Biochemist: The target is a DNA-binding GntR family transcriptional regulator from Actinomycetes, possibly just one domain of it: MSVDSDGPEPIYRQIAAVITGRIADGTYAPNRLVPSEAAVCEEFGVSRRTARSAYQVLAEQGLVVTAPGKGTYVAPRQGSSKGKEH

The binder is a nanobody, numbered sequentially along its chain, and starts as: QVQLVETGGGLVQPGGSLRLSCAASGFTFSEHDMGWARQVPGKGLEWVSYIETDGSTSYQDSVKGRFTISRDNAKSTVYLQMNSLKPEDTAVYYCATITIDDSDGEWYLSWGQGTQVTVSS

In silico complex, binder last:
């Protein structure tokens, strides 16, 4: 966890950047669940709305997709599914 | 192994219609909820529609009243009827389901290769 509530970057974007890094380093593999909004709230000490905003940023970037009632998943990788999974 | 194959995409004028199909194999189709997602050029991946095993349906607000999802369990096929198409519907459309990955027993979001839909004058 390393978000800075006093910094110029909004907290939800900082959380999105942390999760992006975990996707890139393979902590969250393609096609697999990412933590729930509740788990993000617990880890980063933020509101439900802030956690949701972080996931909205990731979805807009094409990194995750939410299946209603089924969770949020790392988006599949086209053309090079093994590339940066390690 | 799970396979999902989308067909039915193409080029269509605004206001036109297309019907997408997704042929599924490698799992018990009738026991899994099915869905469609799309990758819009220059934007992220977004959910479009979802149909449950009992036939209950859900739609993204931007497609309600224009798109209809349906399934045929006898053919292991899910459909997306797209009417009143708009340029913003241009995307690669993916069929999707959640299954258990045989290699580790965990839930896995399975996707097809996608089919291109282009809505342009």
């Amino acid at each position: 966890m390393s978000v800075d509530s006093d910094g110029p970057e909004p907290i939800y974007r900082q959380i999105a950047a942390v999760i992006t890094g975990r996707i890139a380093d393979g902590t969250y593999a393609p096609n697999r669940l990412v933590p729930s909004e509740a788990a993000v709230c617990e880890e980063f000490g933020v509101s439900r709305r802030t956690a949701r905003s972080a996931y909205q940023v990731l979805a807009e970037q094409g990194l995750v997709v939410t299946a209603p009632g089924k969770g949020t998943y790392v988006a599949p990788r086209q053309g090079s599914s093994k590339g940066k999974e390690h | 192994q799970v396979q999902l194959v989308e067909t039915g995409g193409g080029l269509v004028q605004p206001g036109g219609s297309l019907r997408l199909s997704c042929a599924a194999s490698g799992f018990t189709f009738s026991e899994h909820d099915m869905g469609w997602a799309r990758q819009v050029p220059g934007k992220g991946l977004e959910w479009v529609s979802y149909i449950e095993t009992d036939g209950s349906t859900s739609y993204q607000d931007s497609v309600k009243g224009r798109f209809t999802i349906s399934r045929d369990n006898a053919k292991s096929t899910v459909y997306l009827q797209m009417n009143s198409l708009k340029p913003e519907d241009t995307a690669v459309y993916y069929c999707a389901t959640i299954t258990i990955d045989d290699s580790d027993g965990e839930w896995y979001l399975s996707w097809g290769q996608g089919t291109q839909v282009t809505v342009s004058s």

Where do they meet?

Structural biologist: The site combines the target's strand residues V65, A67, K70 and Y73 with its loop residues N31, R32 and P68. The nanobody's framework covers V65 and P68, CDR1 and CDR2 approach K70, and CDR3 lies across N31, R32, K70 and Y73. Every structure and effect here comes from a computational prediction, with no experiment to confirm it.

Biochemist: What does D33R+D104E do to the nanobody?

Structural biologist: The predicted effect is negative. D33 in CDR1 forms a salt bridge with the target's K70, and D104 in CDR3 with its R32, but the variant cannot be placed reliably. Arginine facing lysine is the likelier problem, since glutamate keeps its charge, though the mutations are not separated.

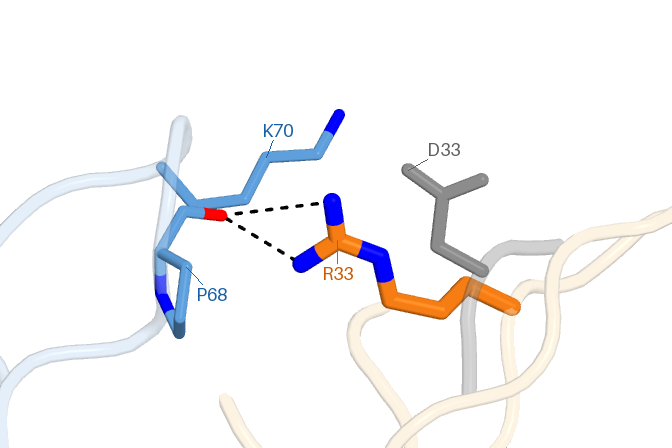
D33R near the target's P68 and K70, with the old side chain gray, the new one orange and target residues blue. In every panel, a dashed line is a polar contact in that particular model; the text follows the consensus of the predictions, so the two can differ.

Biochemist: And S58Y, in CDR2?

Structural biologist: It ranks about the same. The serine has no consistent partner on the target, and the tyrosine variant's pose is too uncertain to interpret. The starting design remains the running best.

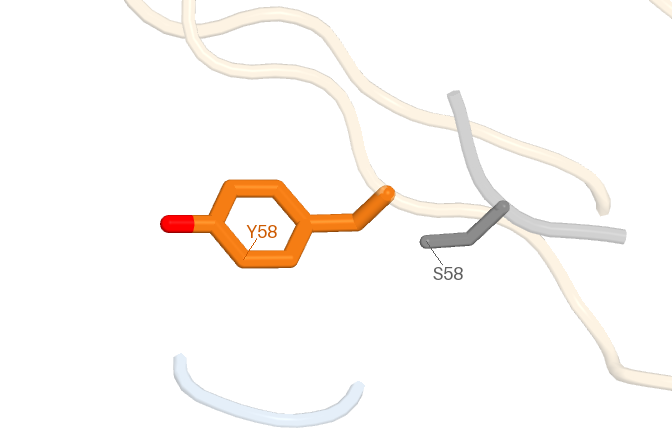
S58Y, with no target residue close enough to be drawn.

Biochemist: How about Y50H+Y108F?

Structural biologist: The calculation favors it, so both mutations carry forward. In CDR2, Y50 rests against the target's K70, whereas the smaller histidine only grazes P68. In CDR3, F108 lies against the target's N31 and R32 just as tyrosine does, suggesting the hydroxyl is dispensable. The contacts don't explain the gain or say which mutation supplies it.

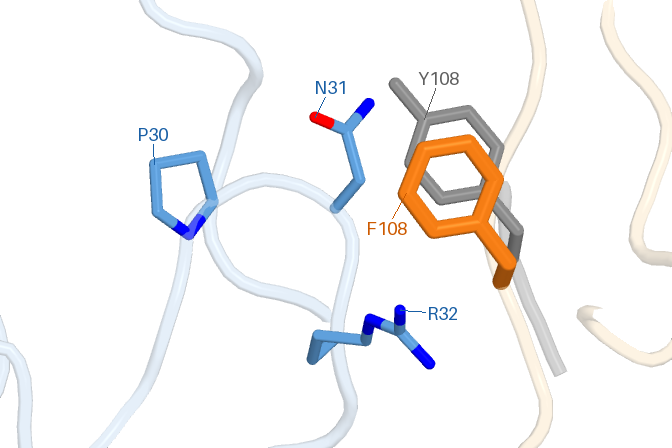
Y108F beside the target's P30, N31 and R32.

Biochemist: What happens with L109I, in CDR3?

Structural biologist: It is predicted to strengthen binding and joins the running best. Like leucine, isoleucine touches the target's N31 and Y73 and pairs backbone to backbone with N31, although another hydrogen bond to N31 disappears. The framework gains contacts: L45 with the target's P76, W47 with A67, and W111 through a hydrogen bond to N31. Branching closer to the backbone may help the whole face settle.

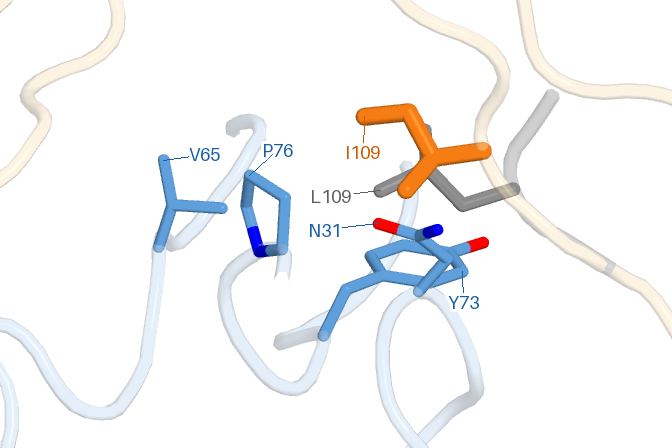
L109I among the target's N31, V65, Y73 and P76.

Biochemist: What about I98V+D104Y, both in CDR3?

Structural biologist: That ranks worse. Valine still reaches the target's K70 and Y73, but tyrosine gives up D104's salt bridge to R32 and finds no lasting replacement. The binder's D101 also stops nestling against R32. Losing a charge partner is a plausible cause, though the shorter valine may contribute.

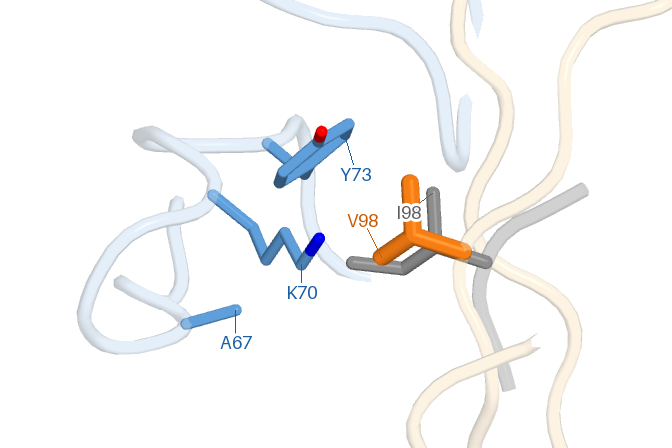
I98V with the target's A67, K70 and Y73.

Biochemist: And W107G, in the same loop?

Structural biologist: The calculation disfavors it. The tryptophan only brushes the target's N31, R32, L33 and Y73, while glycine makes a backbone hydrogen bond with L33. That apparently cannot compensate for losing the ring, which may cover surface or steady CDR3.

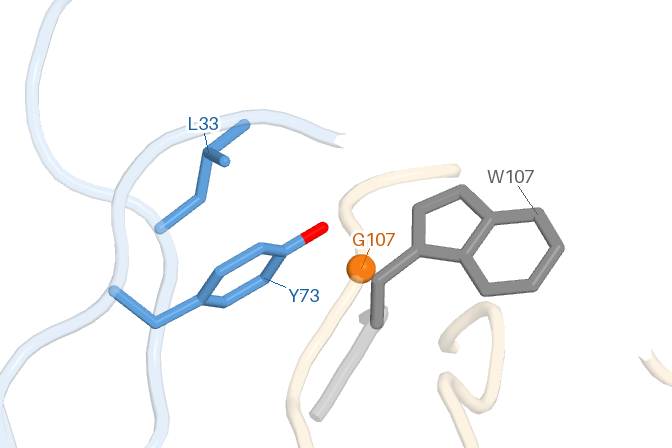
W107G near the target's L33 and Y73.

Biochemist: How does I98M+W107Y fare?

Structural biologist: It is predicted to weaken binding. Methionine keeps isoleucine's contacts with the target's K70 and Y73. Tyrosine skims R32, L33 and Y73 much as tryptophan does, but misses N31. A more flexible chain or a smaller ring could be responsible; such similar contacts don't settle it.

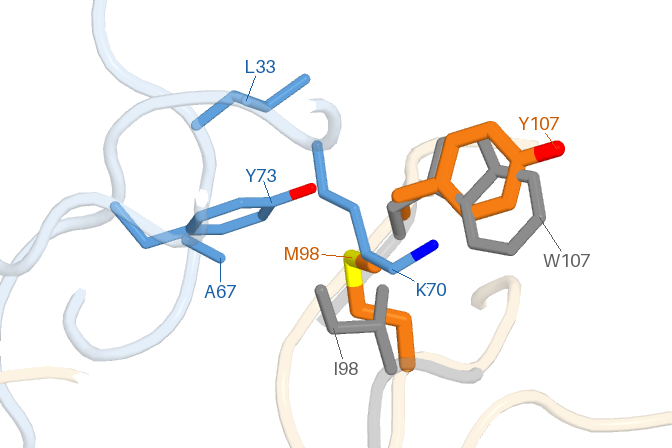
I98M+W107Y with the target's L33, A67, K70 and Y73.

Biochemist: What does S58Y do on the current running best?

Structural biologist: Here the predicted effect is positive, and it is kept. Serine makes no stable contact, while tyrosine reaches the target's P68, and aromatic rings stack well against proline. The same mutation is neutral in the starting design, so its value seems to depend on the changes since adopted at binder positions 50, 108 and 109.

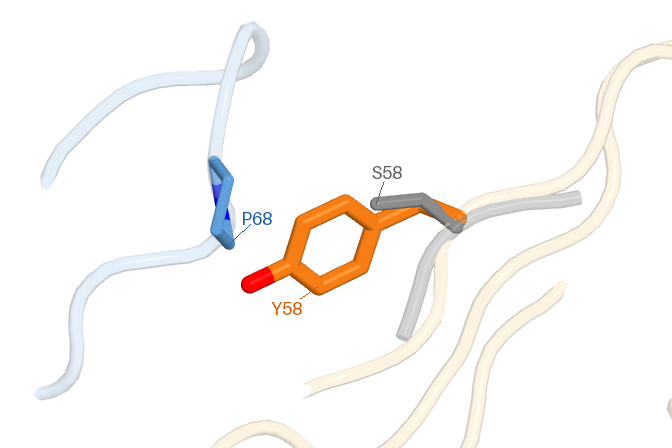
S58Y beside the target's P68.

Biochemist: And Y58M?

Structural biologist: Methionine ranks worse. It also touches the target's P68, so contact alone seems insufficient. A flat, rigid ring probably fits the proline better than a flexible chain.

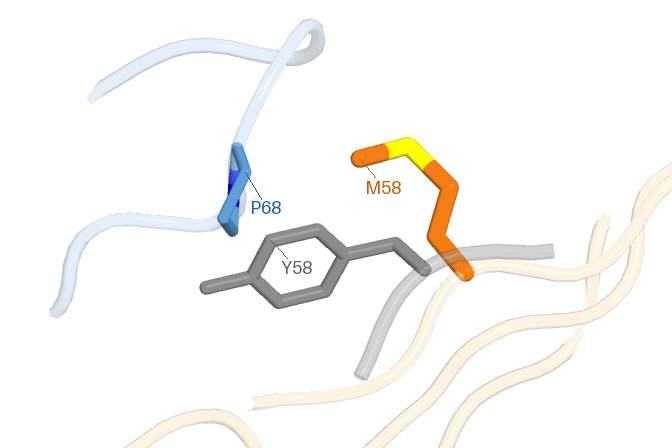
Y58M next to the target's P68.

Biochemist: What about E52P, in CDR2?

Structural biologist: The predicted effect is strongly negative. In the running best, E52 forms a salt bridge with the target's K70; with proline, no dependable binding arrangement emerges. Proline removes the charge and constrains the backbone, and either could matter.

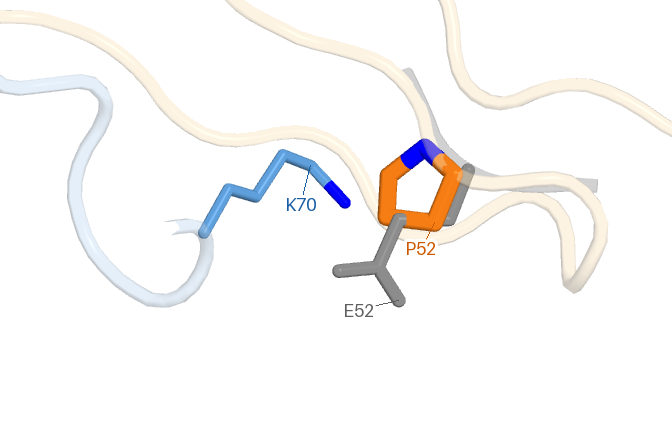
E52P near the target's K70, with the variant laid onto the earlier design's pose.

Biochemist: How does F108M+I109P compare?

Structural biologist: It ranks far worse. F108 lies against the target's R32, while I109 touches Y73 and hydrogen-bonds to the backbone of N31. The variant's placement is uncertain. Proline has no amide hydrogen to donate and could disrupt that pairing, but losing the ring beside the arginine may also hurt.

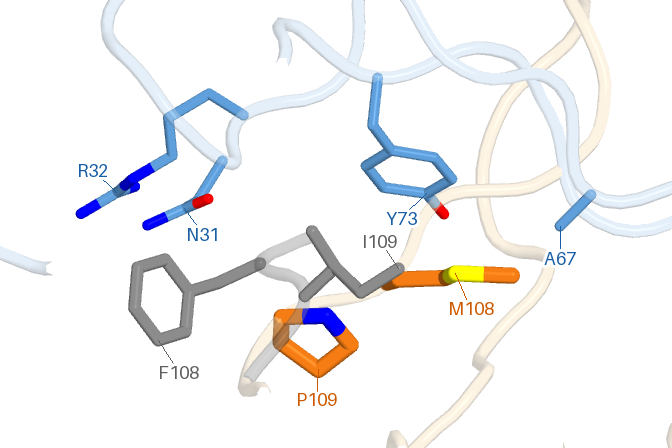
F108M+I109P laid onto the earlier design's pose, with the target's N31, R32, A67 and Y73.

Biochemist: And E52Y+W107Q?

Structural biologist: The calculation strongly disfavors it. Tyrosine trades E52's salt bridge to the target's K70 for a glancing touch on P68. W107 by now sits against the target's L33, whereas glutamine only skirts N31, R32, L33 and Y73. Both losses fit earlier variants at these positions, but their shares are unknown.

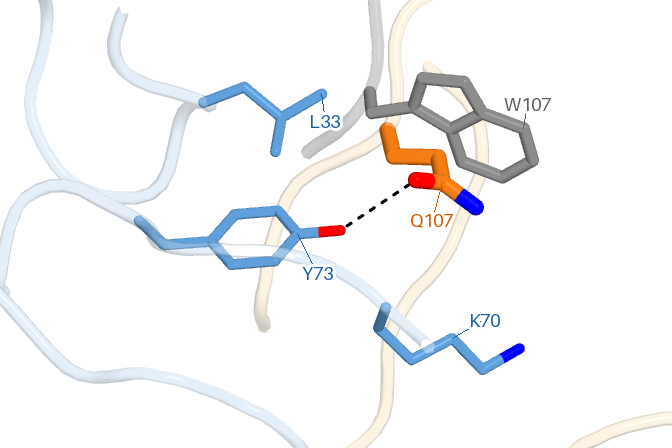
W107Q with the target's L33, K70 and Y73.

Biochemist: What does D33G+I109P give?

Structural biologist: Much weaker predicted binding. Glycine removes the acid that pairs with the target's K70, and proline again alters the residue meeting N31 and Y73. The complex cannot be modelled with confidence. I109P is now common to two steep drops, which makes it a suspect, though it never appears alone.

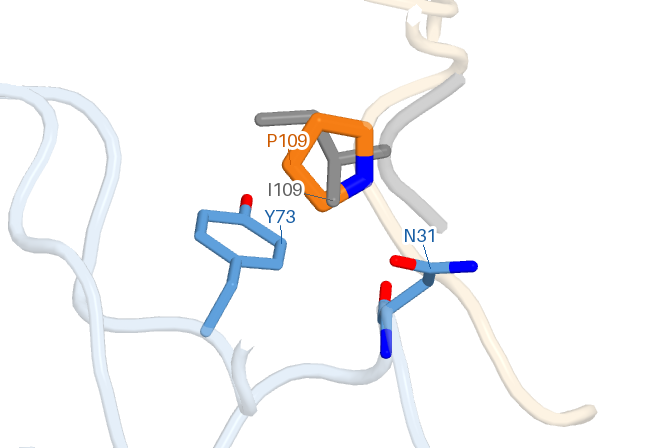
I109P near the target's N31 and Y73, overlaid on the earlier design's pose.

Biochemist: How about Y58K+I109H?

Structural biologist: It ranks much worse. The running best has Y58 on the target's P68 and I109 against Y73 and N31, while the variant has no trustworthy pose. Both mutations put more polar groups at hydrophobic contacts, and lysine adds positive charge to a binder facing a basic site. Either could be at fault.

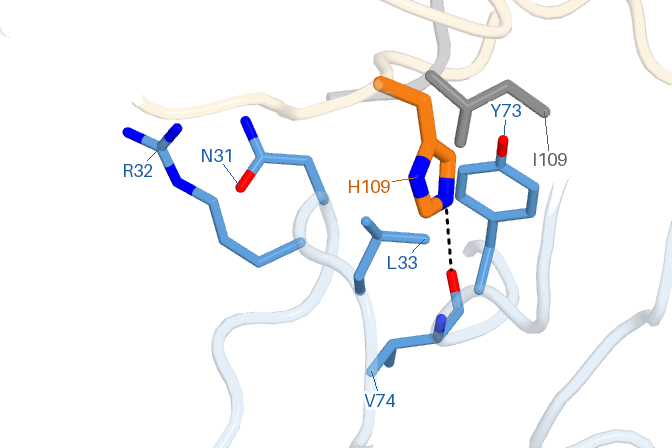
I109H among the target's N31, R32, L33, Y73 and V74.

Biochemist: What happens with I98L+T99Q, in CDR3?

Structural biologist: The predicted effect is positive, making this the running best. Leucine keeps the contacts with the target's K70 and Y73, and neither threonine nor glutamine at 99 consistently touches the target. The binder's W107 gains contact with Y73, while its D33 sits less snugly against K70. A subtle reshaping of CDR3 is possible.

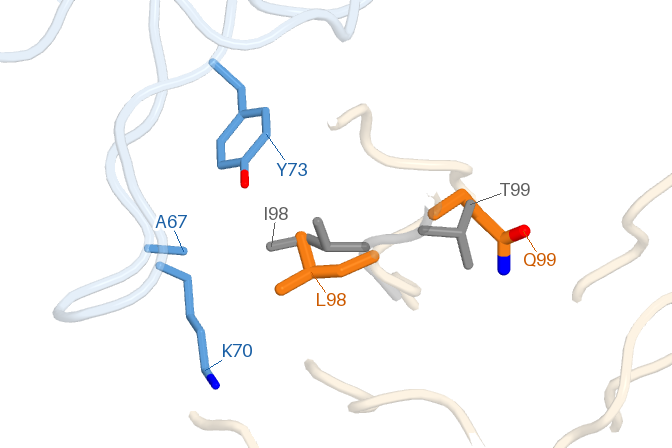
I98L+T99Q with the target's A67, K70 and Y73.

Biochemist: And L98I, keeping Q99?

Structural biologist: The calculation is essentially indifferent, so leucine stays. Both side chains touch the target's K70 and Y73. With isoleucine, the binder's D33 regains its close fit to K70 and W107 loses its fit to Y73. This suggests that T99Q supplies the previous gain, perhaps through loop shape, since it has no direct contact to explain it.

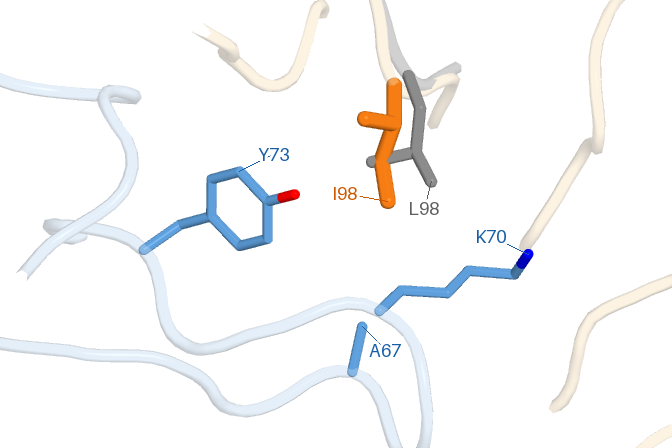
L98I beside the target's A67, K70 and Y73.

Biochemist: What about H50W?

Structural biologist: It is predicted to weaken binding sharply. H50 now rests against the target's K70. Tryptophan touches both K70 and A67, and the binder's D33 closes in on K70, but its L45 loses the target's V65 and its Y58 loses P68. The bulky ring may pry those neighboring surfaces apart.

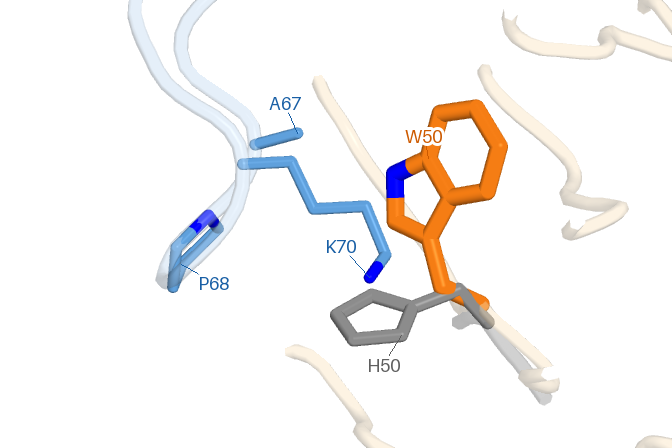
H50W with the target's A67, P68 and K70.

Biochemist: Which design is best overall?

Structural biologist: The one carrying Y50H+S58Y+I98L+T99Q+Y108F+L109I, which ranks far better than the start and has a confidently predicted interface: QVQLVETGGGLVQPGGSLRLSCAASGFTFSEHDMGWARQVPGKGLEWVSHIETDGSTYYQDSVKGRFTISRDNAKSTVYLQMNSLKPEDTAVYYCATLQIDDSDGEWFISWGQGTQVTVSS

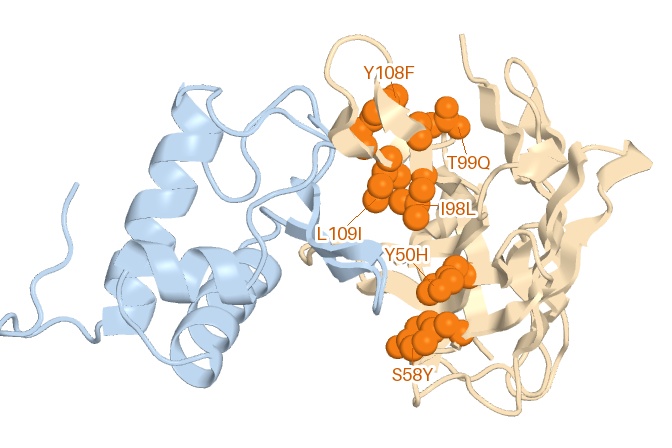
The whole final complex, with the target pale blue, the binder pale orange and side chains that differ from the start as orange spheres.

Biochemist: So what does this target want from a binder?

Structural biologist: The predictions favor acids facing its basic residues: binder D33 and E52 at K70, and D101 and D104 at R32. They also favor hydrophobic cover, with tyrosine at 58 on the target's P68, leucine or isoleucine at 98 against K70 and Y73, tryptophan at 107 over L33 and Y73, and phenylalanine at 108 on R32. Isoleucine suits 109, meeting Y73 while its backbone pairs with N31. Framework L45, W47 and W111 cover the target's V65, A67, P68 and P76, though they are never varied. Histidine fits at 50, and glutamine at 99 seems to help indirectly.

The calculation disfavors tryptophan at 50, methionine at 58, smaller residues at 107, and variants that remove the acids or put proline at 52 or proline or histidine at 109. Several of those warnings rest on paired mutations, so the individual culprits are less certain.